User: The target is a DUF739 family protein from Bacillota.

Target sequence: MKTNKLKGKITETKKNYLDCAKALNISTTSFSNKINGKSSFKVEEAVKLSKYLNLSYDEKVDIFLS

Starting antibody Fv, numbered sequentially along each chain: VH: QVQLVESGGGVAQPGRSLRLSCAASGFTSRYVGSHWVRQAPGKGLEWVAGINDRGDSAYYTDSVKGRFTISRDNSRSTLYLDINSLRAEDTAVYYCARIYMDEDFPVKMLWGLGTLVTVSS VL: DIQVTQSPSSLSAFVGDRVTITCRASQGNNLFFNWYQQKPGRAPKLLISSATNLERGVPSRFTASGSGTHFTLTISSLQPEDFATYYCQQPLSPGTLAFGGGTKVDIK

Co-folded model of the target and the binder:
């Protein structure tokens, strides 16, 4: 996962880690661990986050599948 | 129903070249990337080469760098592997494989039937 | 850069046995960790996608789990049709894959 590209997209959409954690219905600590590569996103979480950040197909591939 | 069909395999002498082709039929899914994977007789699966959906980045395992070229046509329906300077260790069944998502995650892989390349002296 | 270690390389088991196959990856990515079954003379068949997602038509006796860099495939009650070679496949960029060395499951 390209963590810096994902963090950049969060900033670009004018969101923060709290907003993202709420969107995934997880704690901010849990989200921080996932965004920093300390734990992995579940399929359901990757889907929800992708929709929340309005990621394109190409952006999902570039960020999550690397 | 998407099907991948490889062709272009056969018997070749060392130092010769072959072009493998992989055609997709019944195509409806977005591809994430396209790959060639080979399996020598009695051996495991070995990734050989890959190309992203845009076709602007190609990647190779170390043992084939400089000899193999992965490419595709402008329609994205046909994937190629140009195998140059063939060696005996290149003898394998070559599978075309494509990575796709239906709507979203999870990511899946579609396999072709395989084409045999035999390099004999 | 991604390296995969699969174990065991082979095993023999009776019908009805529970078997477990393990893969260790140098980097973890559950979204793209897959398991394949291959029978002689055939292309590999996708069993498990994204570490835990059972593909359609795959029997419920197949389960998989993964955490960090440690991933397992379990067959709860081995059937005659399950004797095959199993491969794990690591997370990748769009252009690279890595496969485990395979586990051959034989009838005892």

The structures and outcomes discussed here are all computed, and none is an experimental measurement.

The first step makes light Asn30Val, Leu31Met, Asn53Tyr and Pro91Val. Asn30 lies against target Ser40, and Leu31 against target Val43, Ala46 and Phe64, while the other two make no lasting contact. What happens?

Reply: Predicted binding is stronger, so this becomes the parent, the best design so far. Light Met31 trades target Ala46 for Phe41, and light Tyr53 reaches target Val43. Light Val30 and Val91 only graze target Ser40 and Leu65, respectively. Heavy Asp104 loses its salt bridge to target Lys60. Better coverage of nonpolar surface may outweigh that loss, though no single substitution can take the credit.

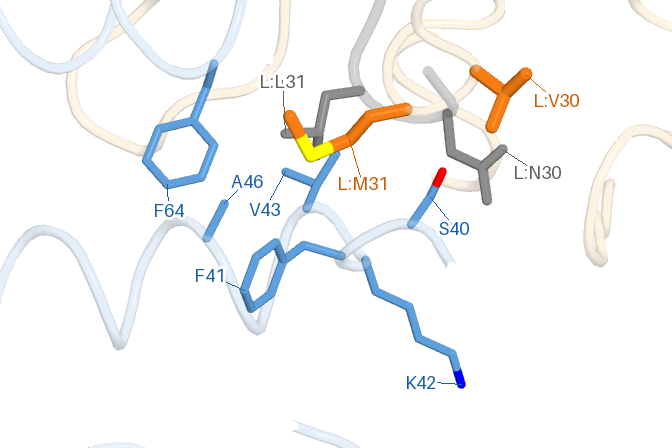
Light Leu31Met and Asn30Val near target Ser40, Phe41, Val43 and Phe64, with old side chains gray, new ones orange and target residues blue. In every panel, a dashed line is a polar contact in that particular model; the text goes by what most predictions agree on, which may be fewer bonds.

User: What about heavy Ser29Pro, Arg54Ser and Phe105Leu with light Asn29Ile? Heavy Ser29 has no stable contact, Arg54 touches target Tyr57 and pairs with Asp58, and Phe105 sits against target Val43, Ala46, Val47, Lys60 and Phe64. Light Asn29 hydrogen-bonds to the target's Phe64 backbone.

Reply: The set is predicted to be very damaging, and no reliable complex emerges. Serine cannot form the salt bridge, nor isoleucine the side-chain hydrogen bond, so lost polar anchors are one possible cause.

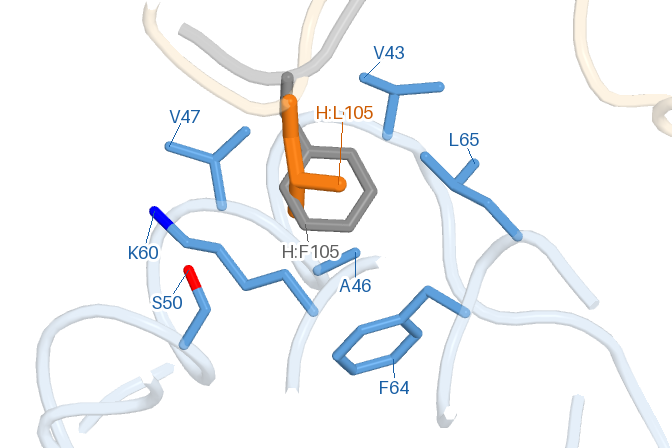
Heavy Phe105Leu among target Val43, Ala46, Val47, Lys60 and Phe64.

User: Suppose heavy Phe105Ile comes with light Asn29Leu, Met31Leu and Phe32Val. Phe105 and Asn29 have those same contacts, Met31 touches target Phe41, Val43 and Phe64, and Phe32 touches target Val43 and Leu65.

Reply: This variant is far less likely to bind, by the model, and its placement is uncertain. Reshaping several nonpolar contacts while removing a hydrogen bond may leave too little holding it in place.

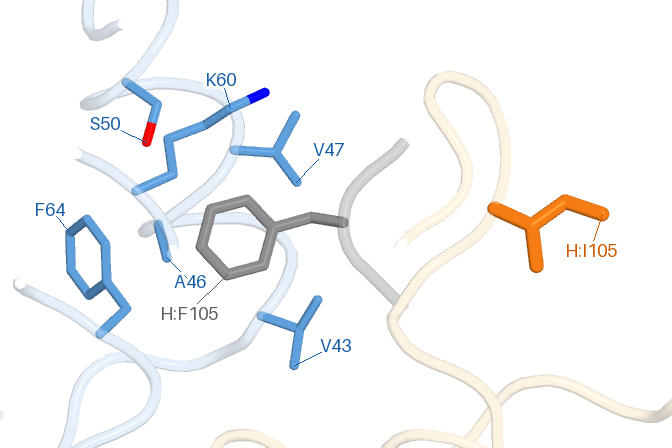
Heavy Phe105Ile overlaid on the parent's pose, near target Ala46, Val47, Lys60 and Phe64.

User: And heavy Ile99Leu alone? This CDR-H3 isoleucine has no consistent contact with the target.

Reply: It is predicted to be tolerated, with essentially no change, and the parent stays. Leu99 brushes target Leu65, while heavy Val32 gains target Leu65 and light Phe32 gains target Phe64. Exchanging similar side chains at the edge of the interface seems to matter little.

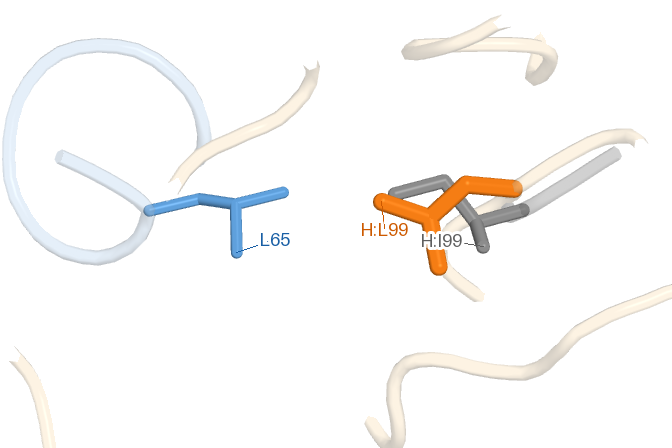
Heavy Ile99Leu beside target Leu65.

User: How does light Met31Ile fare? The methionine, in CDR-L1, rests on target Phe41, Val43 and Phe64.

Reply: It is computed to be unfavorable. Ile31 keeps only target Val43, and heavy Phe105 loses its own contact with that valine. Isoleucine is shorter and branches near the backbone, so it probably cannot reach the aromatic rings as flexible methionine does.

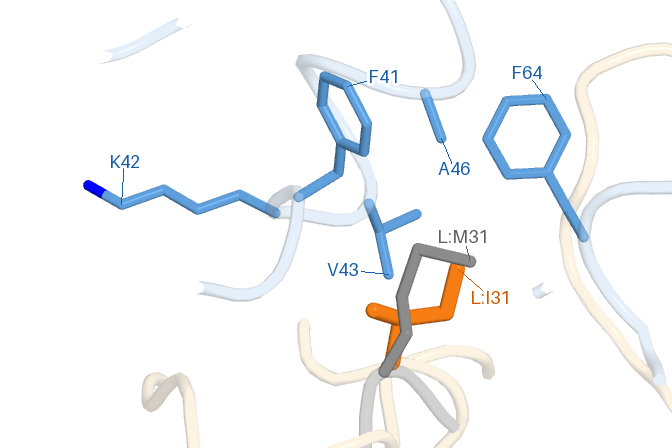
Light Met31Ile near target Phe41, Val43 and Phe64.

User: Consider heavy Ser34Met, Arg54Ser and Met101Phe with light Met31Leu. Heavy Ser34 has no regular contact, and Arg54 pairs with target Asp58. Met101 touches target Tyr57, Lys60 and Val61, with a backbone hydrogen bond to Tyr57. Light Met31 lies on target Phe41, Val43 and Phe64.

Reply: Predicted binding is much weaker, with no dependable pose. The salt bridge is removed and two flexible methionines give way to less adaptable shapes, any of which could contribute.

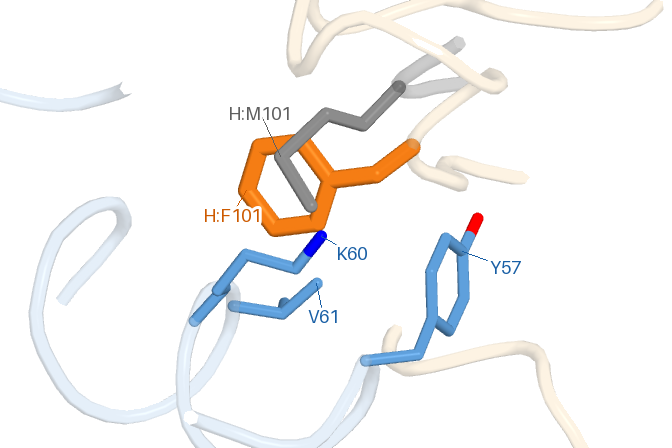
Heavy Met101Phe beside target Tyr57, Lys60 and Val61.

User: What does light Ser50Arg do? This CDR-L2 serine just grazes target Val43.

Reply: The substitution is predicted to be highly damaging, and the model cannot place the antibody with confidence. A long, charged side chain is probably hard to accommodate so close to a nonpolar valine.

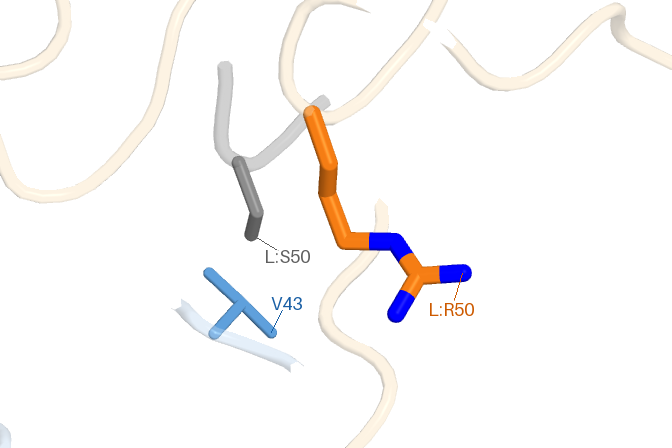
Light Ser50Arg next to target Val43.

User: And light Ser50Tyr, replacing the same faint contact with target Val43?

Reply: It is computed to be strongly unfavorable, again without a credible complex. Tyrosine is uncharged, so the two results together suggest that bulk is the problem.

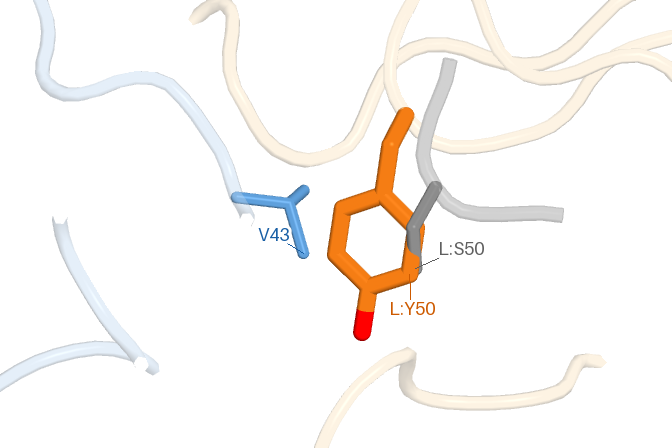
Light Ser50Tyr next to target Val43.

User: Take heavy Phe105Gln with light Val30His and Phe32Val. Phe105 covers the target patch around Ala46, Val47 and Phe64, Val30 skims target Ser40, and Phe32 meets target Val43 and Leu65.

Reply: By the model, this design is much less likely to bind, and its pose is unresolved. Glutamine brings a polar amide to a largely hydrophobic patch, and valine has less reach than phenylalanine. Either could be costly.

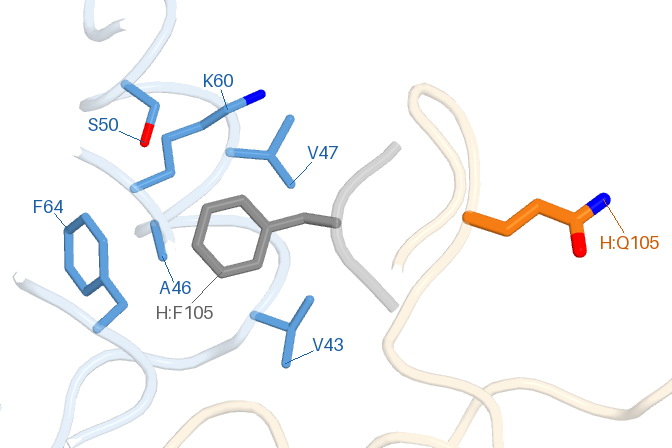
Heavy Phe105Gln overlaid on the parent's pose, near target Val43, Ala46, Val47 and Phe64.

User: What about heavy Pro106His? The proline sits in CDR-H3 without a lasting target contact.

Reply: It is predicted to be advantageous and is carried forward in the new parent. His106 only brushes target Val43, and light Phe32 gains target Phe64. Meanwhile heavy Met101 loses its packing with target Tyr57, light Met31 with target Phe41, and light Tyr53 with target Val43. These contacts do not explain the gain, though removing proline may let the loop settle differently.

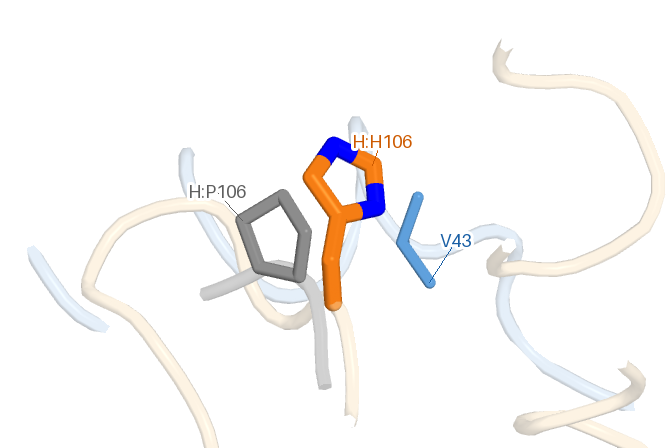
Heavy Pro106His near target Val43.

User: Now heavy Val107Arg with light Val30Tyr and Ser93Thr? Val107 rests on target Leu65. Val30 is in slight contact with target Ser40, as is Ser93 with target Leu65 and Ser66.

Reply: Predicted binding is far weaker, and no trustworthy pose remains. A large, charged arginine against the target's leucine is a plausible cause, but its effect is not isolated.

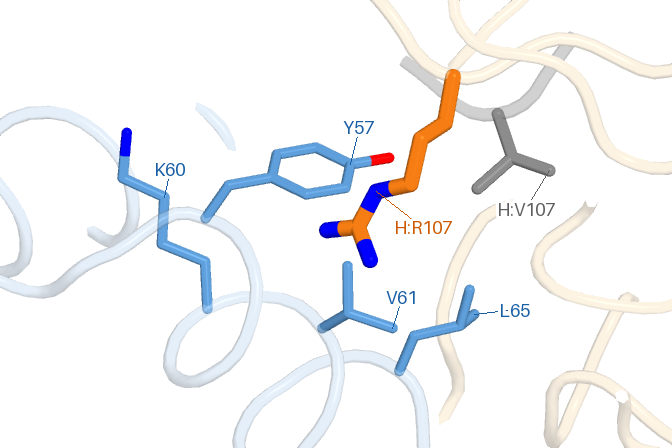
Heavy Val107Arg overlaid on the parent's pose, near target Val61 and Leu65.

User: Another step combines heavy Arg54Tyr with light Met31Ser, Ser93Tyr and Pro94Phe. Arg54 pairs with target Asp58 and touches Val61, while Met31 contacts target Val43 and Phe64. Ser93 grazes target Leu65 and Ser66, and Pro94 lies on that leucine. What is the result?

Reply: The combination is computed to be very unfavorable, with no settled binding geometry. It gives up a charge pair and a hydrophobic side chain, and the added rings in CDR-L3 may crowd the target's C-terminal end.

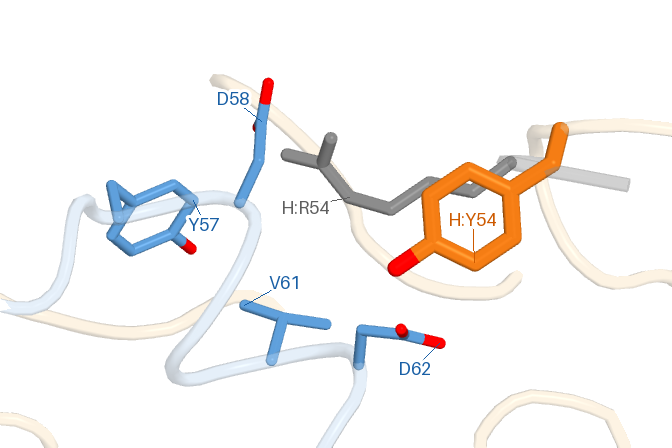
Heavy Arg54Tyr overlaid on the parent's pose, near target Tyr57, Asp58 and Val61.

User: How does light Met31Ile behave in this parent, where the methionine touches target Val43 and Phe64?

Reply: Once more, predicted binding is weaker. Ile31 only skims target Phe41, Val43 and Phe64. Light Asn29 trades its hydrogen bond to the target's Phe64 backbone for one to Ser40. Heavy Met101 loses target Lys60, and heavy Phe105 loses target Val43. The branched side chain seems to fit loosely and unsettle nearby contacts.

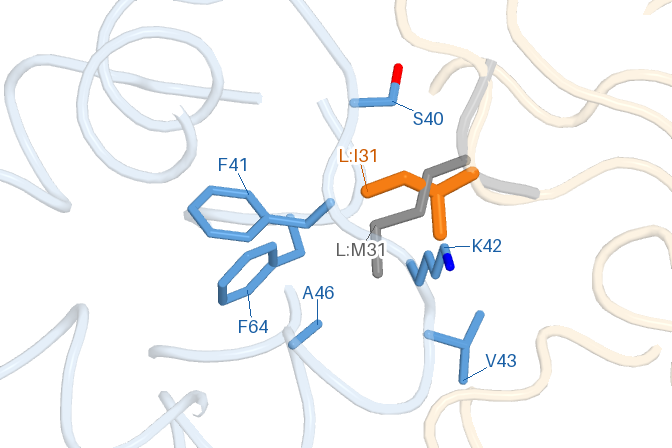
Light Met31Ile near target Ser40, Phe41, Val43 and Phe64.

User: What happens with heavy Ile99Leu and Phe105Leu plus light Phe33Leu? Only Phe105 has steady contacts, with target Val43, Ala46, Val47, Ser50, Lys60 and Phe64.

Reply: The design is more likely to bind, by the model, and becomes the parent. Heavy Leu105 keeps target Ala46, Val47 and Lys60, heavy Leu99 grazes target Leu65, and light Leu33 makes no stable contact. Heavy Met101 regains packing with target Tyr57, light Met31 with target Phe41, and light Phe32 with target Val43. Smaller side chains may let the loops seat better, though the credit cannot be divided. Leucine at heavy 105 is evidently acceptable here, so its presence in an earlier setback does not rule it out.

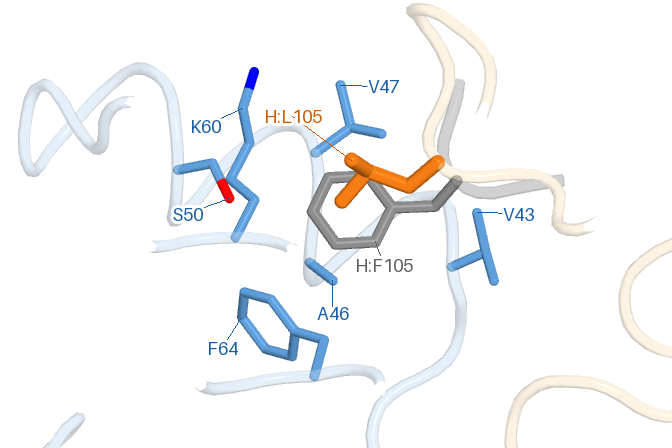
Heavy Phe105Leu among target Val43, Ala46, Val47, Lys60 and Phe64.

User: And light Met31Leu alone? The methionine currently contacts target Phe41, Val43 and Phe64.

Reply: This return to the starting residue is predicted to be damaging. Leu31 holds target Val43 and Phe64 but touches Lys42 in place of Phe41. As with isoleucine, a branched side chain appears to fit less well than a long, unbranched one.

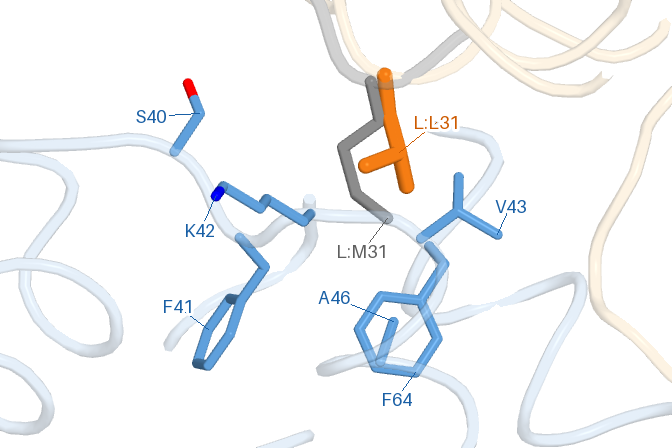
Light Met31Leu near target Phe41, Lys42, Val43 and Phe64.

User: What of light Ser93Tyr, where the serine is in faint contact with target Leu65?

Reply: The model finds it less likely to bind. Tyr93 settles against target Ser66, while light Asn29 loses its hydrogen bond to that residue's backbone. The new ring may displace an interaction worth more than its own.

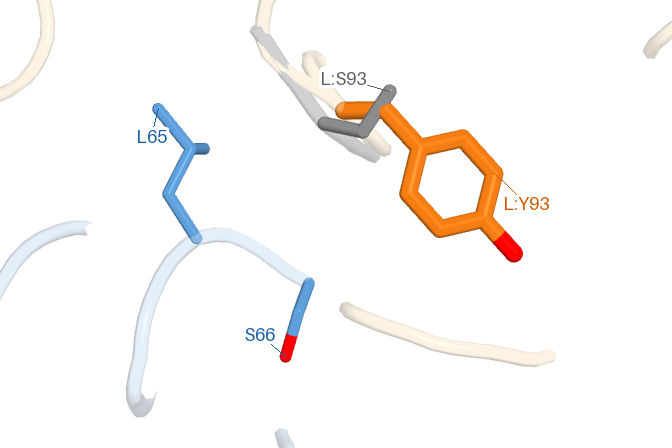
Light Ser93Tyr beside target Leu65 and Ser66.

User: Consider heavy Arg54Tyr with light Phe32Val and Leu92Lys. Arg54 forms the salt bridge to target Asp58, Phe32 covers target Val43, Phe64 and Leu65, and Leu92 brushes target Leu65 and Ser66.

Reply: Together they are computed to be strongly unfavorable. Heavy Tyr54 hydrogen-bonds to target Asp58 and touches Val61, but lacks the charge. Light Val32 merely grazes target Leu65, and light Lys92 stays as marginal as the leucine. Light Asn29 loses its bond to target Phe64, and light Met31 loses target Phe41. Both the missing salt bridge and the thinner CDR-L1 packing could be responsible.

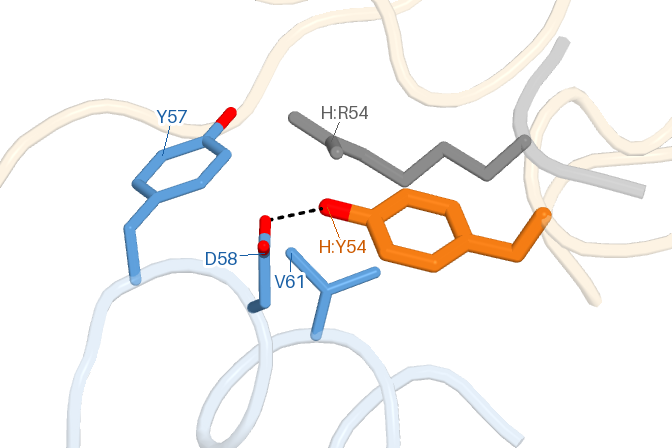
Heavy Arg54Tyr near target Tyr57, Asp58 and Val61.

User: What about heavy Met101Phe and His106Leu with light Met31Phe? Met101 lies on target Tyr57, Val61 and Leu65, its backbone bonded to Tyr57. His106 skims target Val43, and Met31 meets target Phe41, Val43 and Phe64.

Reply: Predicted binding is much weaker, and the model finds no convincing arrangement. Rigid rings may not fit where the methionines bend to follow the surface, though losing the histidine could also matter.

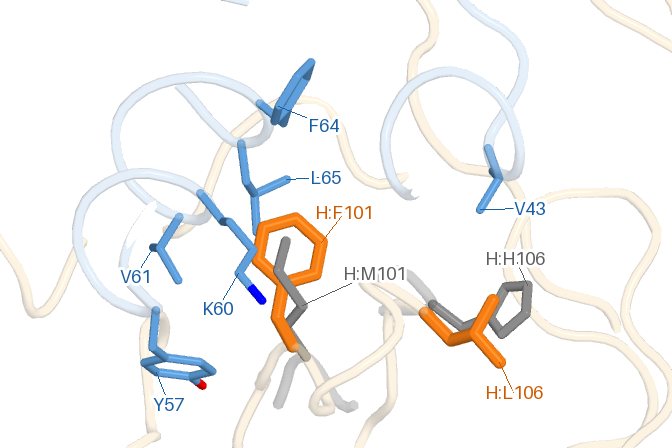
Heavy Met101Phe and His106Leu near target Val43, Tyr57, Val61 and Leu65.

User: Which design is best overall?

Reply: It is the current parent, which carries heavy Ile99Leu, Phe105Leu and Pro106His with light Asn30Val, Leu31Met, Phe33Leu, Asn53Tyr and Pro91Val. Its predicted binding is far stronger than that of the starting design, and its interface is modelled with confidence.

Final sequence: VH: QVQLVESGGGVAQPGRSLRLSCAASGFTSRYVGSHWVRQAPGKGLEWVAGINDRGDSAYYTDSVKGRFTISRDNSRSTLYLDINSLRAEDTAVYYCARLYMDEDLHVKMLWGLGTLVTVSS VL: DIQVTQSPSSLSAFVGDRVTITCRASQGNVMFLNWYQQKPGRAPKLLISSATYLERGVPSRFTASGSGTHFTLTISSLQPEDFATYYCQQVLSPGTLAFGGGTKVDIK

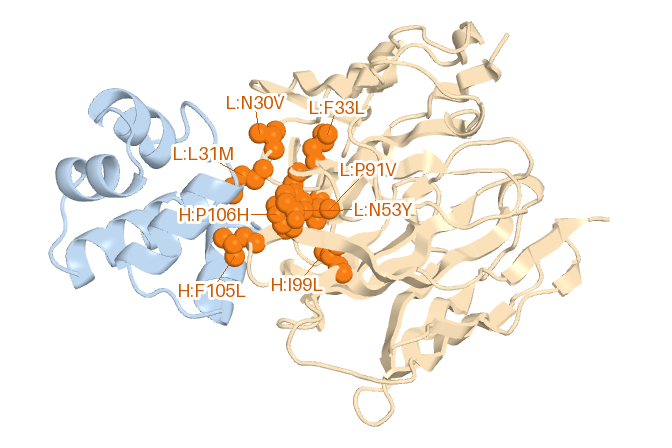
The whole final complex, with the target pale blue, the binder pale orange and side chains that differ from the start as orange spheres.

User: What does this target want from a binder?

Reply: The predictions favor hydrophobic side chains of the right shape, flanked by polar anchors. The clearest preference is methionine at light 31, over leucine or isoleucine, against target Phe41, Val43 and Phe64. Light Phe32 covers target Val43, Phe64 and Leu65, and heavy Val107 and light Pro94 also meet that leucine. Heavy Met101 spans target Tyr57, Val61 and Leu65. Heavy 105 suits leucine or phenylalanine against target Ala46, Val47 and Lys60, and histidine is favored over proline at heavy 106.

The anchors are heavy Arg54 with target Asp58, light Asn29 with the backbone of target Phe64 and Ser66, and the backbones of heavy Arg30 and Met101 with target Tyr57. Support for keeping heavy Arg54, Met101 and Val107 and light Asn29 and Phe32 is less direct, since each is replaced only in combination.

The predictions argue against branching at light 31 and bulk at light 50 or 93, where serine is favored. More tentatively, they discourage polar or charged side chains at heavy 105 and 107.